# Reading a nanobody interface on 7-carboxy-7-deazaguanine synthase

The surface this nanobody covers on bacterial 7-carboxy-7-deazaguanine synthase centers on two helix ends and the loops that follow them. Exposed backbone there is bordered by hydrophobic and charged side chains.

Target sequence: MKNNGRLLVCETFRSIQGESSYAGYPCFFIRLTGCNLRCTYCDTVYAYEGGQETEIEALIDDATGSGLGLVEVTGGEPLLQENAFILISGLADEGFKVLVETNGSRDISKLDKRCVAIIDIKTPGSGMAGRMDFGILKRLRKQDEIKFVITSPDDYVWSKGVIKEYGLKEERVLFSPSTGAVKPEDLAGWMLDDGLSVRLNLQIHKYIFSDRRGV

Starting binder: QVQLVESGGALVQPGGSLRLSCAASGFTVSKANMRWYRQAPGKEREWVAAIFVDIGELTYEDSVKGRFTISRDDARNTVYLQMNSLKPEDTAVYYCAASPILRGLGSGRGDGYRHWGQGTQVTVSS

Modelled complex:
Amino acid sequence: MKNNGRLLVCETFRSIQGESSYAGYPCFFIRLTGCNLRCTYCDTVYAYEGGQETEIEALIDDATGSGLGLVEVTGGEPLLQENAFILISGLADEGFKVLVETNGSRDISKLDKRCVAIIDIKTPGSGMAGRMDFGILKRLRKQDEIKFVITSPDDYVWSKGVIKEYGLKEERVLFSPSTGAVKPEDLAGWMLDDGLSVRLNLQIHKYIFSDRRGV
Amino acid sequence: QVQLVESGGALVQPGGSLRLSCAASGFTVSKANMRWYRQAPGKEREWVAAIFVDIGELTYEDSVKGRFTISRDDARNTVYLQMNSLKPEDTAVYYCAASPILRGLGSGRGDGYRHWGQGTQVTVSS
Repeated sequence: MKNNGRLLVCETFRSIQGESSYAGYPCFFIRLTGCNLRCTYCDTVYAYEGGQETEIEALIDDATGSGLGLVEVTGGEPLLQENAFILISGLADEGFKVLVETNGSRDISKLDKRCVAIIDIKTPGSGMAGRMDFGILKRLRKQDEIKFVITSPDDYVWSKGVIKEYGLKEERVLFSPSTGAVKPEDLAGWMLDDGLSVRLNLQIHKYIFSDRRGV
Repeated sequence: QVQLVESGGALVQPGGSLRLSCAASGFTVSKANMRWYRQAPGKEREWVAAIFVDIGELTYEDSVKGRFTISRDDARNTVYLQMNSLKPEDTAVYYCAASPILRGLGSGRGDGYRHWGQGTQVTVSS
């Protein structure tokens, strides 16, 4: 069945994936407009509003024309738009490796099984921990990854507590130091001292491009 | 000029094997993401397998995993689809497609430079 739905799109661009198990690979990004959270450390505030209505078929054509094999659907919060689920399945139908970055406040049960969800679990330092549906951690799929942005030693301890409480496999967990709040060296030191198998996630695209948009 | 020529399609009994070839000219297969698609009678064209050179991965549609293998011979500038344990539902015209890797950072437009071959018929009949 052809998909004629539309999405409100903030931007699309080719760049280097800075995060997850795919860090360092070329990636085509589709950033959807809108977010239901207002995290203290958000670096994509420009995606909260605006954007342009774009047909799903056109987005898939753009991804194909990019010449890349890796596509990320992100936002704001991409799963606020129901048509995002249709876009994700359409990209998977073209054989792309599809990543979906979501803030964990939305049900992922409808996500195409072929995609990888990168779920950003909001720490207390985000100001949004109370808005989280932690039940999502009990519905994770084998391929999904979990990210915590660490804003303080308290966030670090809290995040370890979540890992233990929900029995998360550490090899599927990413810790990111919040820029300006936690030094990468300190976070790495804590992880090594505690013997964690959690991966350090440094947003390498920001090292390469700083905070330029659309790169 | 980019050209893709598929060959190797045949009539085969269930459980049989075939190897399809896609000979490319006008570009280097090692510099392009290469895909196989198929179209059964009365159905839409569907993706089957891909080589994504940019991420170093081979990907397969679920119904062919473990039975089909995509590969490439850079010296012959050719992509293959090895099809084993063929089933009647694999009956289709098979197409090779190429998406050359575009260069540049921050470009907002993909121009859809997907090139298609003419197809080769595979028939799996009991």

All structures and binding outcomes here are computed; none of these binders has been made or measured. Numbering runs sequentially along each chain rather than following an antibody scheme. Each step modifies the working design, the best variant so far, in its binding loops, CDR1 to CDR3.

## 1. Y113K

The binder's Tyr113, in CDR3, has no lasting contact with the target. Predicted affinity following Y113K turns out higher, and the change is kept.

Lys113 finds no stable partner either, but the binder's Leu105 now rests against target Val215. The benefit may be indirect, arising from how the loop settles.

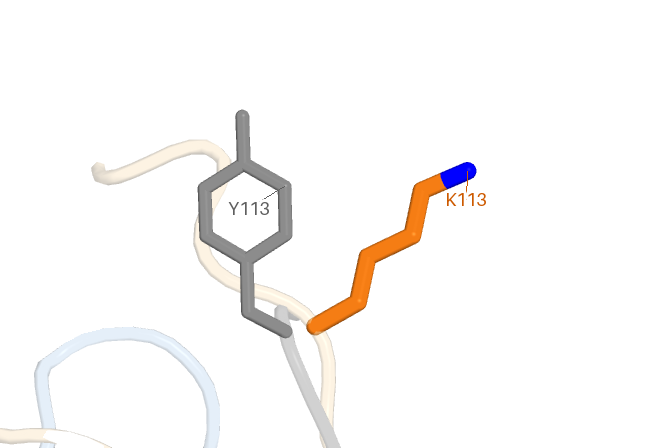
Y113K is shown with the old side chain in gray and the new in orange; target residues, blue in other close-ups, are too distant to draw. Here and below, any dashes link polar atoms that lie close in one sampled model; a bond that most other predictions lack is treated as absent in the text.

## 2. S99T

Ser99 in CDR3 grazes target Thr64 and Gly67. Against the target, S99T makes for a worse predicted binder and is dropped.

Thr99 makes the same faint contacts, but the binder loses Leu102's backbone hydrogen bond to target Arg14 and Leu105's contact with target Val215. The added methyl group may nudge the loop out of position.

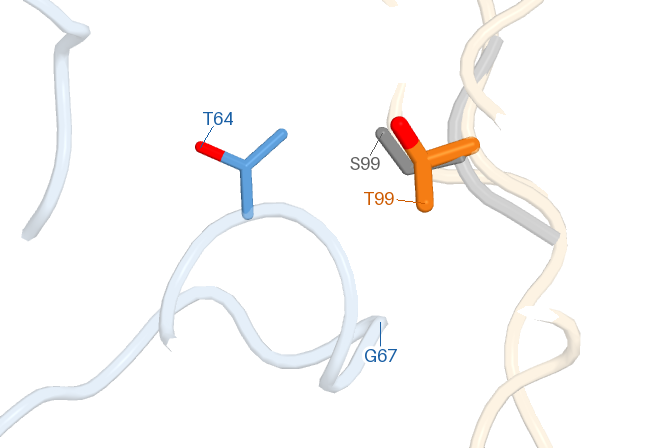
S99T is shown beside target Thr64 and Gly67.

## 3. D54W

Asp54 in CDR2 lies against target Leu68 and hydrogen-bonds to the backbone of Gly69. The binder carrying D54W is predicted to fall far short of the working design, so Asp54 stays.

No reliable binding arrangement emerges from which to read new contacts. A bulky indole probably cannot reproduce aspartate's close polar fit against the backbone.

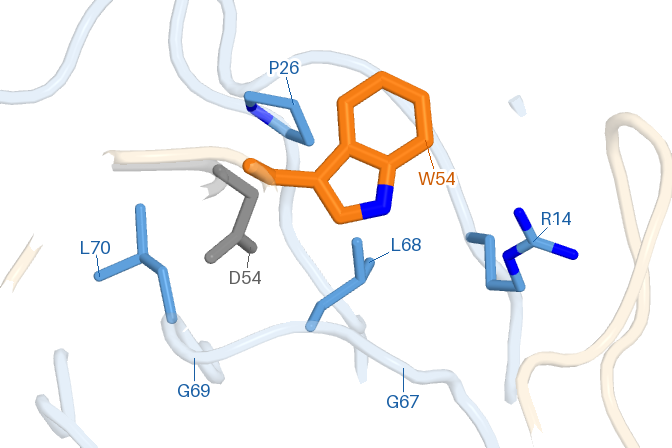
D54W is shown with target Arg14, Pro26 and Gly67 through Leu70.

## 4. D54G+S99P+G108S

Alongside the binder's Asp54, bonded to target Gly69, and Ser99, near target Thr64 and Gly67, this step alters CDR3's Gly108, which shares a backbone hydrogen bond with target Thr12. D54G+S99P+G108S is expected to lower affinity sharply and is discarded.

The variant's placement is uncertain. Losing aspartate again could be enough, although proline and serine also restrict the backbone, and the effects cannot be separated.

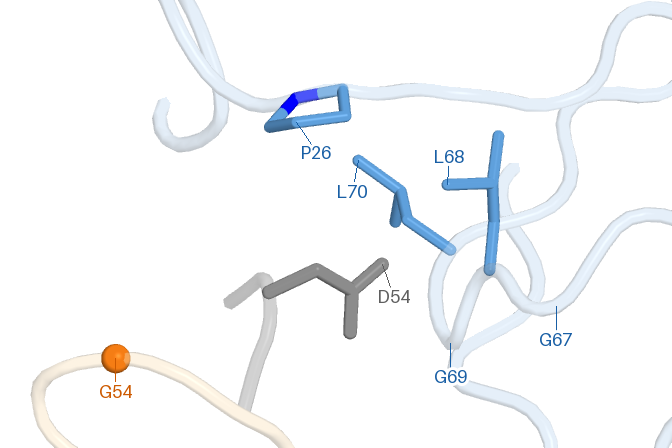
D54G is shown near target Pro26 and Gly67 through Leu70, with the variant overlaid on the earlier design's pose.

## 5. E57K

Glu57 in CDR2 hydrogen-bonds to target Tyr22 and, in the starting design, forms a salt bridge with target Lys97. If the binder undergoes E57K, its complex is predicted to form far less readily. Glu57 remains.

The new contacts cannot be assigned with confidence. Reversing the charge plausibly replaces attraction to Lys97 with repulsion, while removing a hydrogen-bond acceptor for Tyr22.

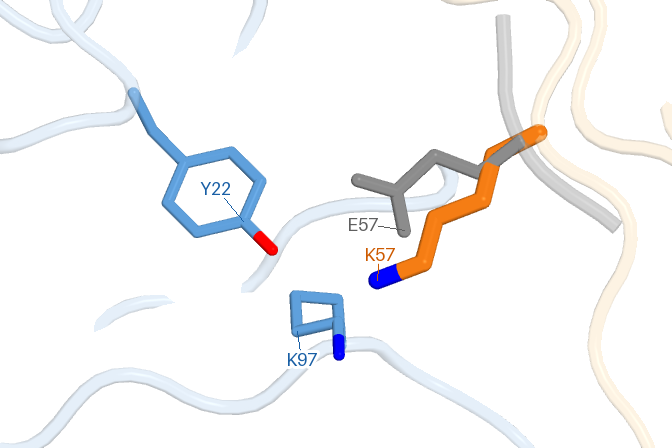
E57K is shown near target Tyr22 and Lys97, with the variant overlaid on the earlier design's pose.

## 6. D54I

This change puts a branched hydrocarbon where the binder's Asp54 meets target Leu68 and Gly69. D54I strongly disfavors modelled binding and is set aside.

No dependable complex emerges. Isoleucine is much closer to aspartate in size than tryptophan is, so the missing side-chain hydrogen bond is a likelier common cause than bulk alone.

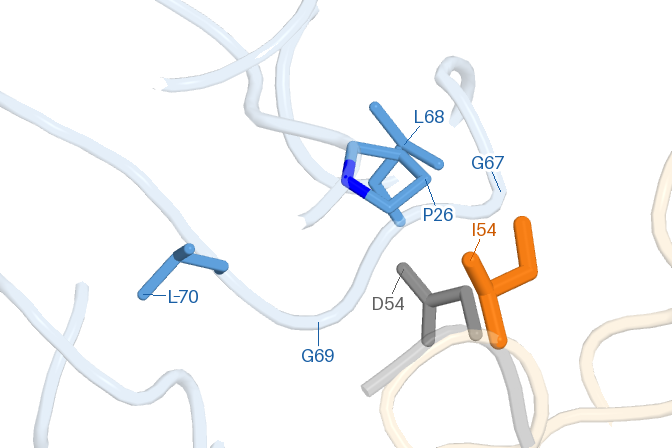
D54I is shown with target Pro26 and Gly67 through Leu70.

## 7. R103E+S107W+G112T

In CDR3, Arg103's backbone hydrogen-bonds to target Arg14, Ser107 brushes target Thr12, Phe13 and Gly214, and Gly112 just reaches target Gly65. Computed affinity following R103E+S107W+G112T turns out lower, and the working design stands.

Glu103 has no persistent contact, while Trp107 and Thr112 only skim target Arg14 and Gly65, respectively. The binder's Leu102 loses its bond to Arg14, and Leu105 leaves target Phe209 and Val215. The loop appears to loosen, though no single change can be blamed.

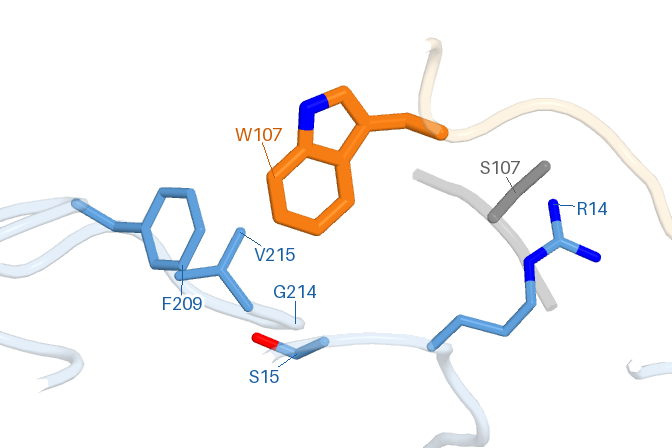
S107W is shown near target Arg14, Ser15, Phe209, Gly214 and Val215, with the old binder overlaid on the new pose.

## 8. L105V

Leu105 in CDR3 sits against target Phe209 and Val215. L105V makes for an essentially unchanged binder in the prediction, so leucine is retained.

Val105 reaches the same partners. In this setting, a shorter hydrophobic side chain seems sufficient.

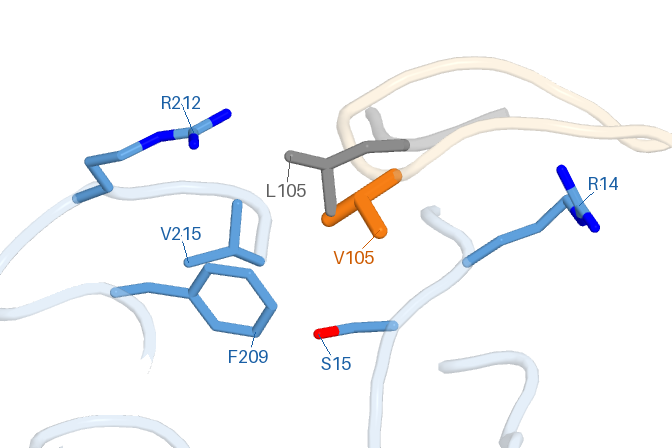
L105V is shown with target Arg14, Ser15, Phe209, Arg212 and Val215.

## 9. F52Y

Phe52 in CDR2 nestles against target Gly69, Gly95 and Phe96. Carrying F52Y, the binder is predicted to underperform the working design by a wide margin, and the change is dropped.

There is no trustworthy pose to inspect. Tyrosine adds only a hydroxyl, which may crowd this spot or be buried without a hydrogen-bond partner.

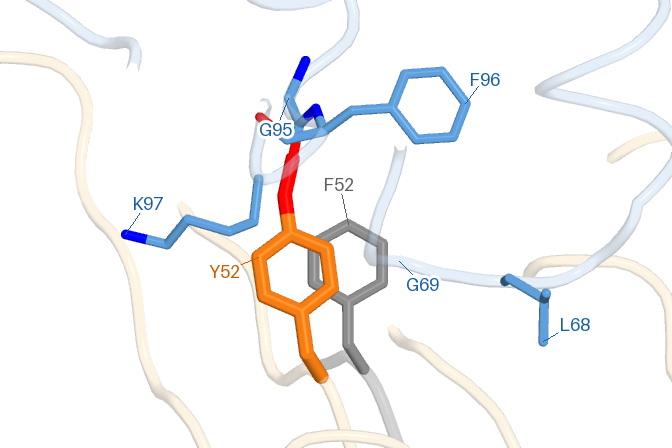
F52Y is shown with target Leu68, Gly69, Gly95, Phe96 and Lys97.

## 10. L105P

Proline now replaces the binder leucine that touches target Phe209 and Val215. L105P is expected to raise affinity and enters the working design.

Pro105 has no sustained target contact, but the binder's Ser99 settles onto target Gly67, and Pro100 onto target Gly65. Proline's constrained backbone may seat this earlier stretch of CDR3 well enough to outweigh the lost hydrophobic contacts.

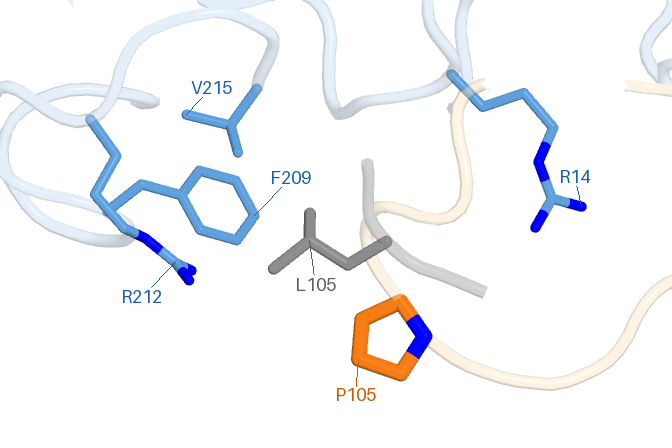
L105P is shown with target Arg14, Phe209, Arg212 and Val215.

## 11. N33V

Asn33 in CDR1 hydrogen-bonds to the backbone of target Gly67. With N33V, the complex is predicted to form about as readily, and the change is not adopted.

Val33 trades that bond for packing against target Gly67 and Leu68. The binder's Ser99 gains a hydrogen bond to target Thr64, and Ser107 bonds to target Thr12 and Phe13, but the packing gained in step 10 disappears. These exchanges apparently cancel.

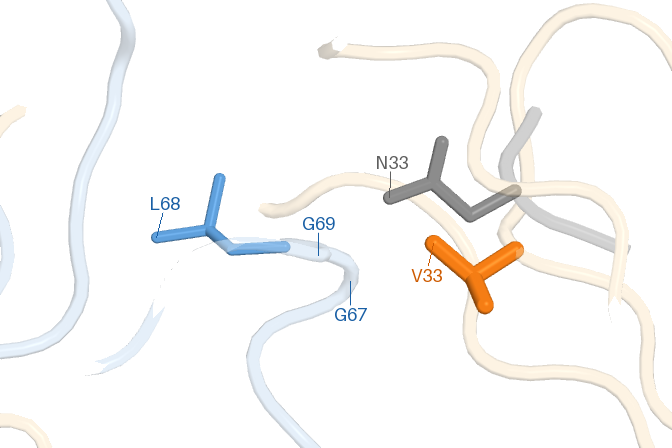
N33V is shown with target Gly67, Leu68 and Gly69.

## 12. P100E

Pro100 in CDR3 rests on target Gly65 and Gly67. P100E heavily disfavors predicted binding, so proline stays.

Glu100 keeps only the Gly67 contact, and neighboring Ser99 loses its own packing there. A flexible, charged side chain probably suits this glycine-rich surface less well than a compact ring that also braces the loop.

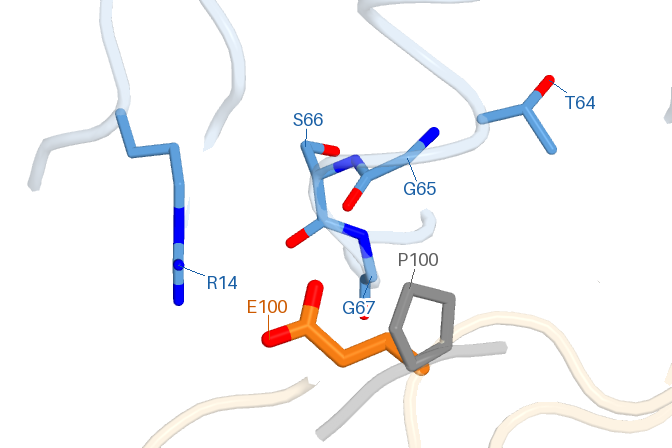
P100E is shown with target Arg14 and Thr64 through Gly67.

## 13. N33Q+F52L+P105L

In the working design, Asn33 bonds to target Gly67, Phe52 touches target Gly69, Gly95 and Phe96, and Pro105 has no regular partner. Predicted affinity following N33Q+F52L+P105L turns out higher, and all three are carried forward.

Gln33 keeps the bond and adds packing against target Leu68 and Gly69. Leu52 meets target Gly69, Phe96 and Lys97, and Leu105 regains target Phe209 and Val215. The binder's Ile55 also reaches Lys97, while Asp54 loses contact with Leu68. Broader packing may explain the gain, but no change is isolated as its cause.

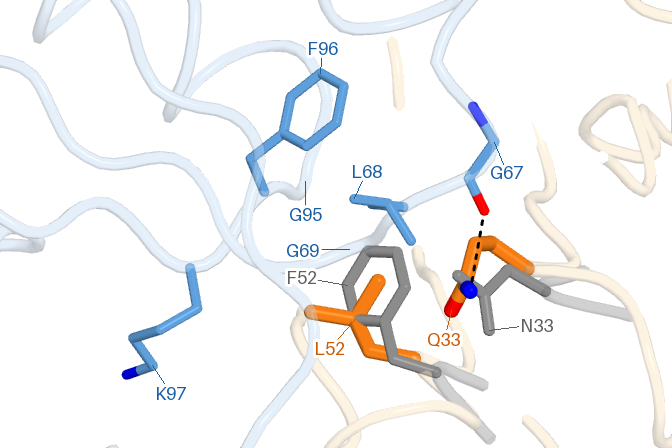
F52L and N33Q are shown with target Gly67 through Gly69 and Gly95 through Lys97.

## 14. L105V

The binder's restored Leu105, against target Phe209 and Val215, is shortened again. L105V makes for a worse predicted binder and is not kept.

Val105 holds both partners, but the binder's Ser99 and Pro100 lose their packing around target Gly65 and Gly67. A new hydrogen bond from framework Glu44 to target Met1 and renewed contact between binder Asp54 and target Leu68 apparently fail to compensate. Comparison with step 8 suggests that position 105 acts partly through the rest of CDR3, making its effect depend on context.

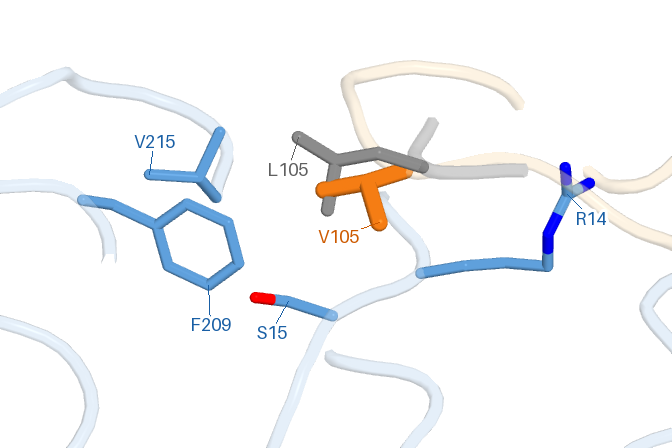
L105V is shown with target Arg14, Ser15, Phe209 and Val215.

## What this target wants from a binder

The best design comes from step 13. It differs from the start by N33Q+F52L+Y113K and is predicted to bind far better.

Final binder: QVQLVESGGALVQPGGSLRLSCAASGFTVSKAQMRWYRQAPGKEREWVAAILVDIGELTYEDSVKGRFTISRDDARNTVYLQMNSLKPEDTAVYYCAASPILRGLGSGRGDGKRHWGQGTQVTVSS

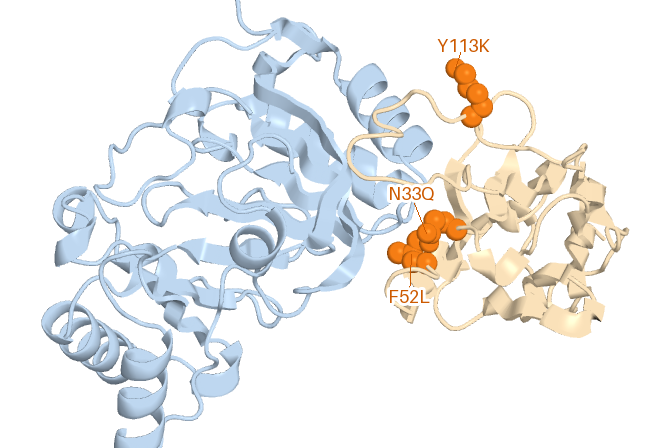
The final complex is shown with the target in pale blue, the binder in pale orange and side chains that differ from the start as orange spheres.

The predictions favor polar side chains that hydrogen-bond to exposed target backbone: the binder's Gln33 to Gly67, Asp54 to Gly69, Arg35 to Glu94 and Thr59 to Gly95. Complementary charges surround them, with binder Glu57, Asp62 and Arg114 pairing with target Lys97, Lys113 and Glu94, respectively. Framework Tyr37 and Trp47 also engage the target around Glu94, though neither is varied here.

For packing, the predictions favor a nonpolar side chain at binder position 52, serine at 99, proline at 100 and, in the final context, leucine at 105, with the CDR3 backbone held against target Arg14. They disfavor replacing Asp54, a positive charge at 57, tyrosine at 52, glutamate at 100, and changes that loosen CDR3 without adequate compensation.